Interviewer: The target is a hemerythrin domain-containing protein: MSPMYPAPTYPGVTGVPPASPAAPDALSLLRGGLAAKNANWADLLRSGLRQLRDDLREHIAAMEGPDGLYDEVRRSDPRLACAVTRLRREHGLLSAMVDDLSARVDHEPNDPADLNAVRPRIRTLLKQWAGHRRRDNQRAYDAMSLDIGGQD

The starting minibinder is: MSEELRELKRELLRVFREFVNAEEEESSGDGLVQFYFAARELLREAQEAGLEVTREFVEEFRREMDEFQRELEERRRREER

The two are predicted to dock like this:
């Protein structure tokens, strides 16, 4: 038996095993920024968005790249082609949302009114990302149900 | 089913439970994606070693995955009281 599937420890919030688990957890940083009561919120949100952008780039590469999950899902069940197309579109929407929020938070530290304006958008981002990952999980489950038996 | 195939099934289920339990604790939502990639590597290695994965193996594995997820669902419901 060859050595290793990846260790069972997870690399944070992405759906892709990372090369290194050293990076801080994007969701923890973002949730911390939403809960912060002082000027610390901007630093936390900025760091969380930066980490989420990196996580999302790795995620997109794993799903849409060569040998990625999405091509396997489509090959396994052509009826899921629309679902795969929707998941690819969600990658673009999530990326745009992260970039827009990063730009907004990168301005100088602002008063609580600026946090109140950003807070619902960060919550929407977190909800959309969580929903996207749940839909990915369902497609991964579907792929295992059809393909684990060696599709040669 | 051969003993090597039973061992592969046990190993896959162990890894599956590890990723799904970690997802449950962290609310990450991507444990099945991570398991998919890990399982694909294990199955590739088994195929290179000459082990033939059968339809029966796949059906048994699917049944056990479904059972574990139902067990988790029941646990969630009890904890919502």

None of these binders has been made or tested; all structures and binding effects are computed.

What happens to binding when the binder carries p.Val58Ala?

Designer: It probably improves. In the binder's third helix, Val58 rests against target Ile148 and Gly149. Alanine keeps only Gly149, but the binder shifts and its Phe57 meets Ile148. The smaller side chain may let this region settle more snugly. This becomes the template.

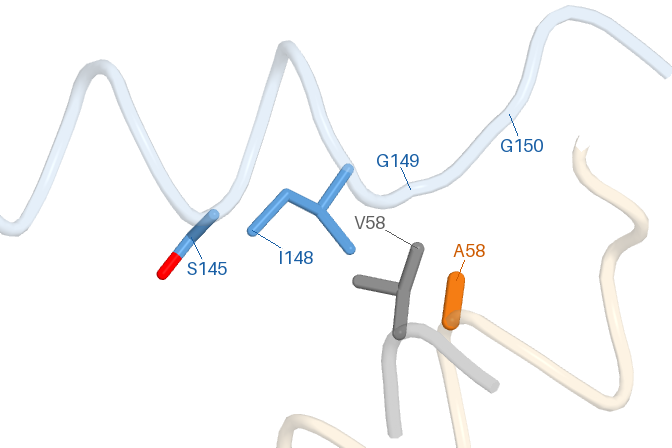
p.Val58Ala with target Ile148 and Gly149; the old side chain is gray, the new one orange and target residues blue. Only one of the repeated predictions is pictured each time, with dashes for its possible hydrogen bonds; a bond that most other predictions lack is treated as absent in the text.

Interviewer: Is p.Gln69Leu likely to hurt the interaction?

Designer: No, it probably stays the same. Binder Gln69, in the third helix, only grazes target Tyr141. Leucine lies against the ring, and binder Arg55 gains a salt bridge to target Asp152. The added contacts bring no evident benefit, so the template stands.

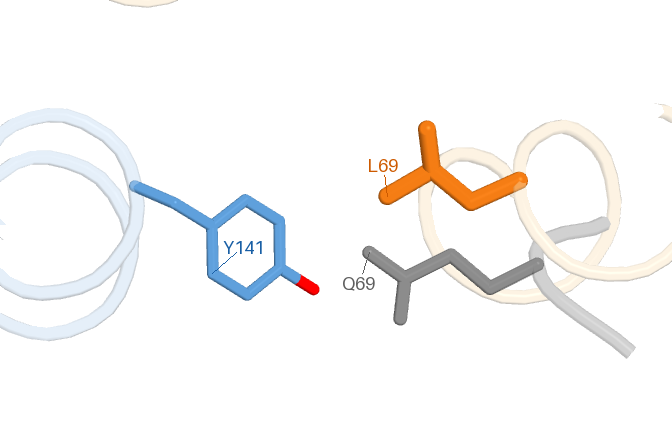
p.Gln69Leu with target Tyr141.

Interviewer: Is p.Leu32Gly tolerated without loss of affinity?

Designer: Yes, and predicted affinity even improves. This second-helix position gives up side-chain packing against target Asn137 and Tyr141 but keeps its backbone hydrogen bond to Asn137. Binder Phe16 and Val20 now reach Tyr141, suggesting that leucine holds the first helix away. Glycine joins the template.

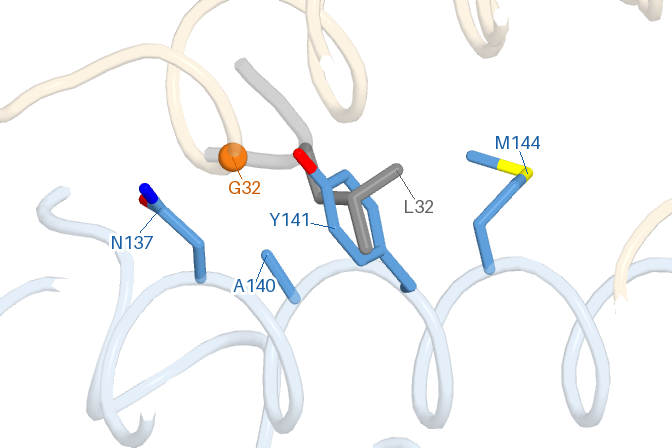
p.Leu32Gly with target Asn137 and Tyr141.

Interviewer: Quick check on p.Tyr36Ile: gain, loss, or wash?

Designer: A predicted loss. From the binder's second helix, Tyr36 touches target Leu69, Glu72, Ala143 and Met144, and hydrogen-bonds to Glu72 and Asp147. Isoleucine reaches only target Ala140 and Met144. The site appears to suit a long ring with a polar tip, so tyrosine stays.

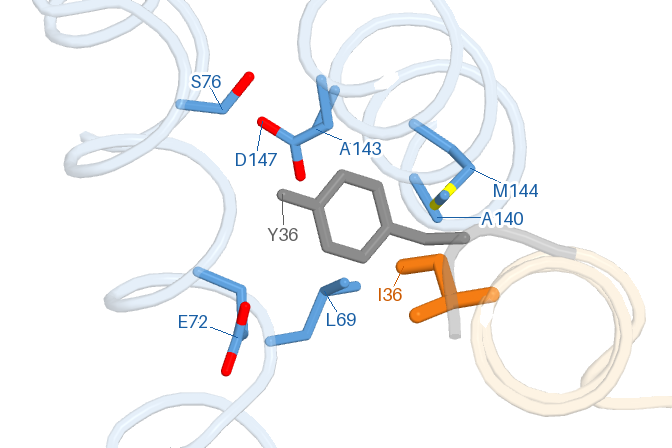
p.Tyr36Ile with target Leu69, Glu72, Met144 and Asp147.

Interviewer: For p.Glu24Gln/p.Met65Ile, which way does binding move, if at all?

Designer: Sharply downward, in the prediction. Binder position 24, in the first helix, has no lasting target contact either way. In the third helix, Met65 leans on target Tyr141, whereas isoleucine does not. A shorter, branched side chain may lack the reach, but neither mutation can be blamed separately. Both are dropped.

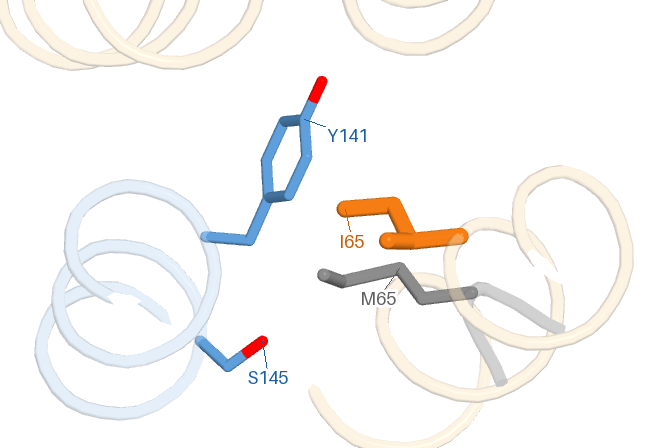
p.Met65Ile with target Tyr141 and Ser145.

Interviewer: Does p.Glu26Phe/p.Tyr36Leu make it bind better?

Designer: No, it is expected to bind worse. Binder loop residue Glu26 only brushes target Arg31, while phenylalanine meets target Asp25 and makes a backbone hydrogen bond to Arg133. Binder Leu36 touches target Ala140, Tyr141 and Met144 but lacks tyrosine's hydrogen bonds. That echoes the isoleucine variant, making the lost tyrosine a plausible cause. The template is unchanged.

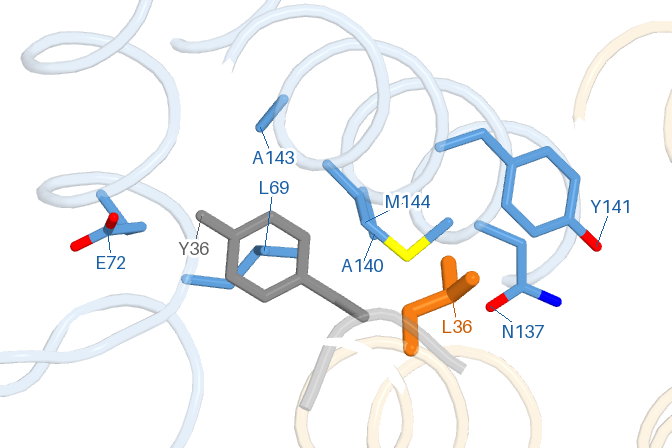
p.Tyr36Leu with target Glu72, Ala140, Tyr141 and Met144.

Interviewer: What happens to binding with p.Glu18Arg?

Designer: It probably stays level. Neither side chain at this first-helix position steadily engages the target, which may be why reversing the charge matters so little. The template keeps glutamate.

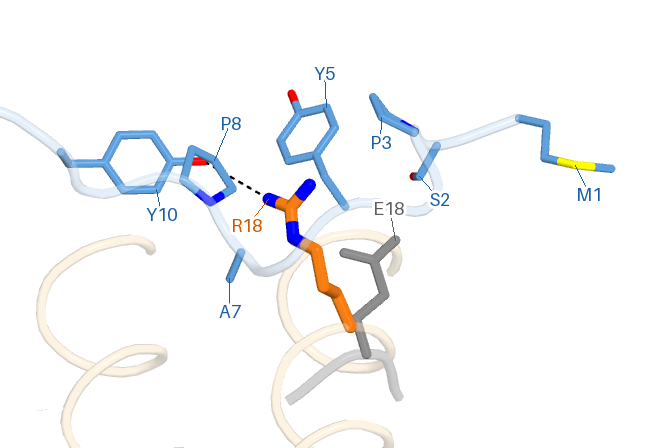
p.Glu18Arg with target Tyr5, Pro8 and Tyr10.

Interviewer: Could you tell me whether p.Gly31Phe is likely to hurt?

Designer: No, it is predicted to help. At the start of the second helix, both residues merely skim target Asn137 and Tyr141, so direct contacts don't explain it. The effect may be indirect: in the adjoining binder loop, Gly29 gains a backbone hydrogen bond to target Arg133, and Asp30 meets target Met63. Phenylalanine enters the template.

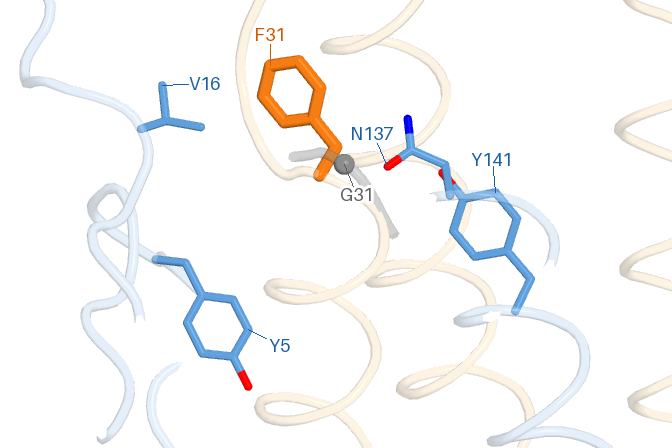
p.Gly31Phe with target Asn137 and Tyr141.

Interviewer: Is p.Asp30Met tolerated?

Designer: Yes, with modelled affinity about unchanged. Binder loop residue Asp30 hydrogen-bonds to target His59, touches Met63 and forms a salt bridge with Arg133. Methionine instead lies against target Glu58 and Ala62. New packing may offset the lost polar contacts. Aspartate stays.

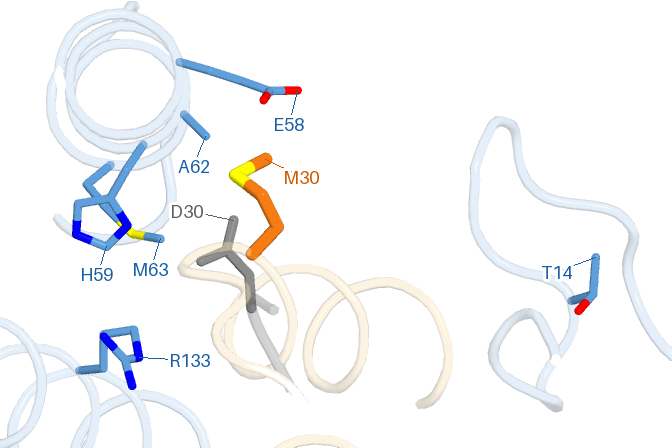
p.Asp30Met with target Glu58, His59, Ala62, Met63 and Arg133.

Interviewer: And p.Phe37Leu/p.Met65Leu: gain, loss, or wash?

Designer: A large predicted loss, with no reliable bound arrangement to inspect. In the template, second-helix Phe37 contacts target Tyr10 and Glu72, while Met65 contacts target Tyr141. Leucine may replace the flat ring or the long flexible chain poorly, but the two effects can't be separated. Neither mutation is kept.

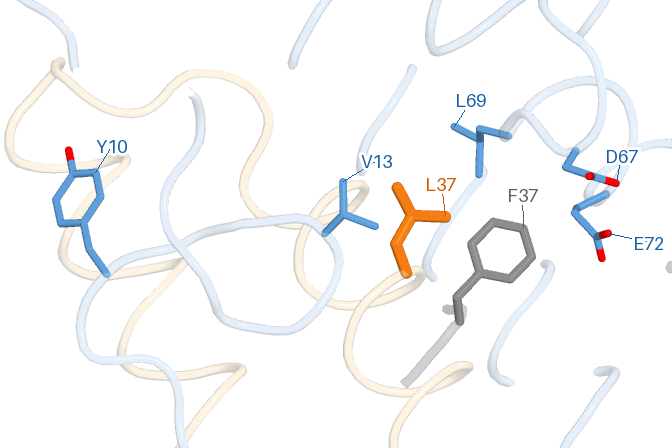
p.Phe37Leu with target Tyr10, Leu69 and Glu72.

Interviewer: For p.Val33Tyr/p.Gln34Arg, what is the direction of any change?

Designer: Upward: computed binding improves. Both sit in the binder's second helix. Tyr33 keeps valine's contacts with target Met63 and Leu69, and binder Phe37 now reaches that leucine too. Binder Gln34 grazes target Tyr10, while arginine has no steady partner here. The larger ring may cover the hydrophobic patch better, though neither mutation is isolated. Both join the template.

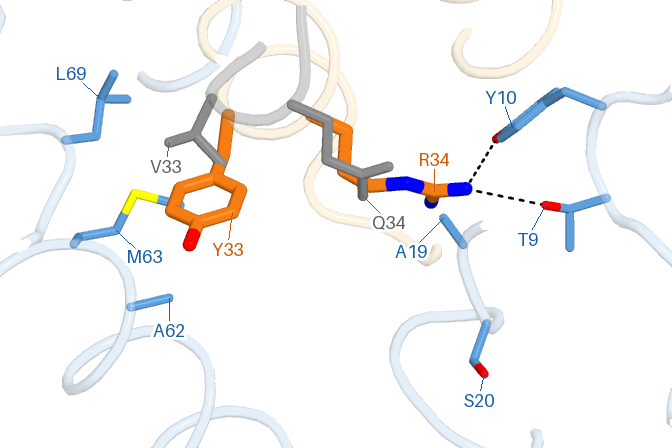
p.Val33Tyr/p.Gln34Arg with target Tyr10, Ala19, Met63 and Leu69.

Interviewer: Does p.Phe31Gly make it bind better?

Designer: Yes, predicted binding goes up. The restored glycine hardly meets the target, but the binder shifts: its Glu23 and Glu26 form salt bridges with target Arg133 and Arg31, respectively, and its Gln69 settles against target Tyr141. Since the opposite mutation helps in an earlier template, the preference may depend on neighbors, now Tyr33 and Arg34. Glycine is carried forward.

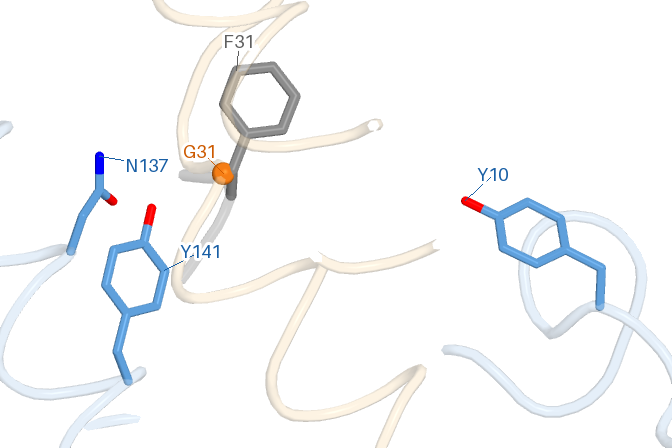
p.Phe31Gly with target Tyr10, Asn137 and Tyr141.

Interviewer: What happens when the binder carries p.Phe37Asn?

Designer: Binding probably deteriorates. Binder Phe37 lies against target Leu69 and Glu72, and asparagine holds neither contact. A small polar amide seems unable to replace the ring's broad nonpolar surface. Phenylalanine stays.

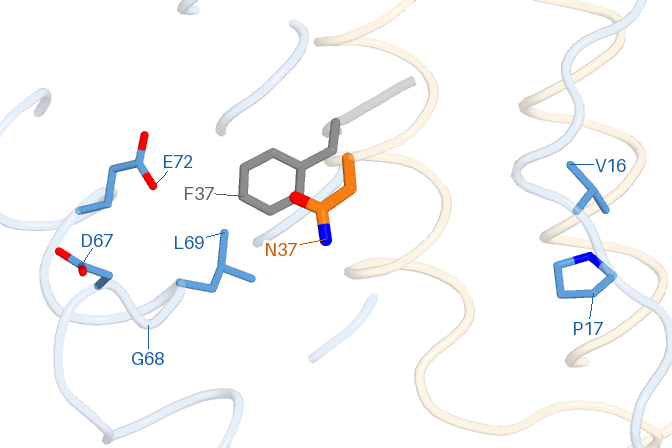
p.Phe37Asn with target Leu69 and Glu72.

Interviewer: Is p.Phe19Ala/p.Asp30Asn likely to hurt?

Designer: No, the interaction probably stays the same. In the binder's first helix, Phe19 touches target Tyr10, whereas alanine meets target Tyr141. In the loop, asparagine loses aspartate's hydrogen bond to target His59 and only brushes Met63. Binder Glu23 trades its salt bridge for hydrogen bonds and packing, which may compensate. The template stands.

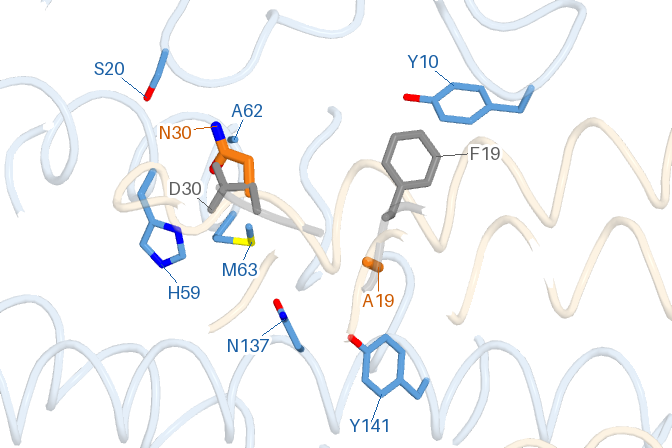
p.Phe19Ala/p.Asp30Asn with target Tyr10, His59, Met63 and Tyr141.

Interviewer: Is p.Glu4Lys/p.Gly32Leu tolerated without loss of affinity?

Designer: No, predicted affinity falls steeply, and no dependable complex emerges. In the template, first-helix Glu4 touches target Tyr5, and Gly32 hydrogen-bonds through its backbone to target Asn137. Leucine may crowd that approach, consistent with p.Leu32Gly, but the charge reversal could also contribute. Both are dropped.

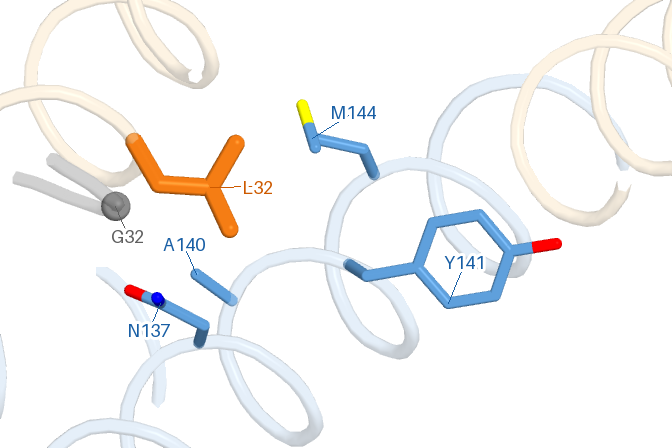
p.Gly32Leu with target Asn137, Ala140 and Tyr141.

Interviewer: Gain, loss, or wash for p.Phe35Tyr?

Designer: A heavy predicted loss. Binder Phe35, in the second helix, sits against target Tyr141 and Met144. Tyrosine adds just a hydroxyl, which could be costly if buried without room or a partner. That is an inference, since this variant cannot be placed reliably on the target. Phenylalanine stays.

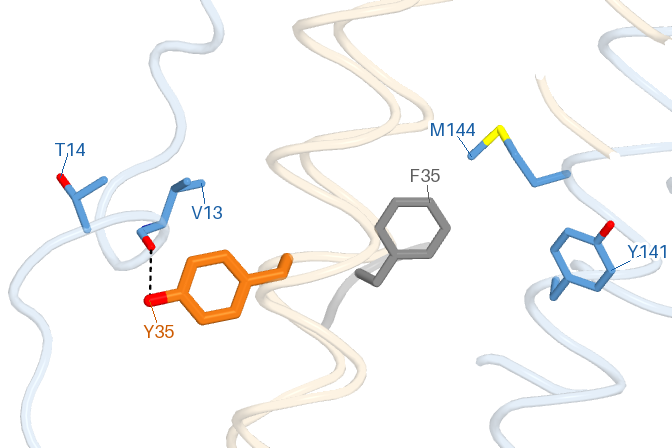
p.Phe35Tyr with target Tyr141 and Met144.

Interviewer: Which way, if any, does p.Leu42Asn move binding?

Designer: Far downward, by prediction, leaving no convincing bound structure. Binder Leu42 makes no consistent target contact, so the interface doesn't explain this. It may support the binder's own fold from the second helix, where asparagine would be both polar and a poor helix former. Leucine stays.

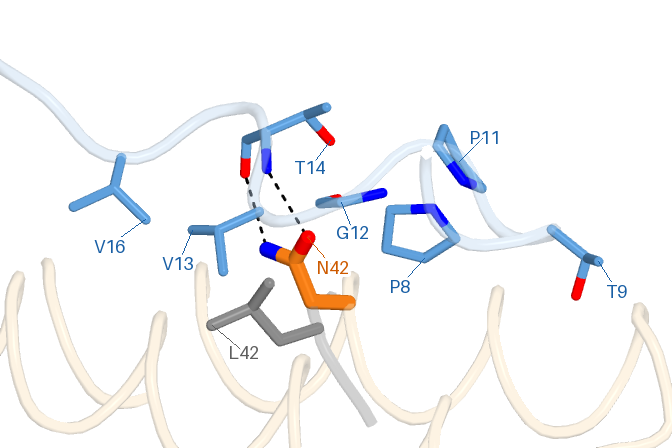
p.Leu42Asn with target Pro8, Pro11 and Val13.

Interviewer: Which design comes out best overall?

Designer: The one carrying p.Leu32Gly/p.Val33Tyr/p.Gln34Arg/p.Val58Ala. It is predicted to bind far better than the start, with a confidently modelled interface.

Its sequence is: MSEELRELKRELLRVFREFVNAEEEESSGDGGYRFYFAARELLREAQEAGLEVTREFAEEFRREMDEFQRELEERRRREER

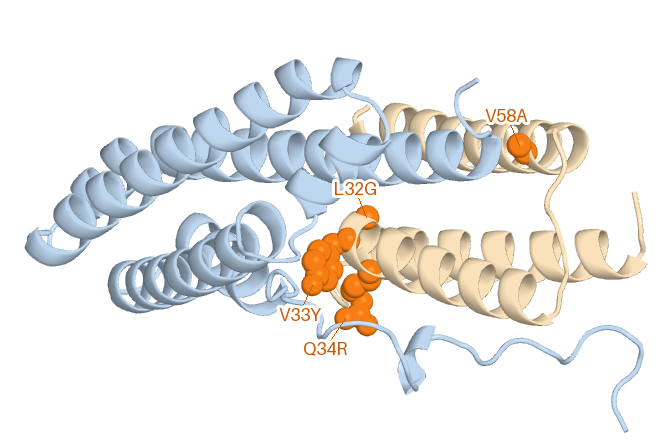
The final complex, with the target pale blue, the binder pale orange and side chains that differ from the start as orange spheres.

Interviewer: So what does this target want from a binder?

Designer: The predictions favor an aromatic second helix. Binder Phe35 covers target Tyr141 and Met144. Binder Tyr36 spans target Leu69, Glu72, Ala143 and Met144 and hydrogen-bonds to Asp147, while binder Phe37 adds packing against target Leu69 and Glu72. Binder Tyr33, favored together with Arg34, extends this surface over target Met63.

Small residues are favored at binder positions 32 and 58, apparently allowing a closer fit around target Tyr141 and Ile148. Binder Glu23 and Glu26 pair with target arginines, though those salt bridges seem exchangeable. Binder positions 18, 30 and 69 tolerate the substitutions considered, and position 31 appears to depend on context.

The predictions argue against aliphatic replacements for binder Tyr36, a hydroxyl on Phe35, leucine at 32, and asparagine at 37 or 42. Keeping Met65 is also prudent, although its replacements appear only alongside other mutations.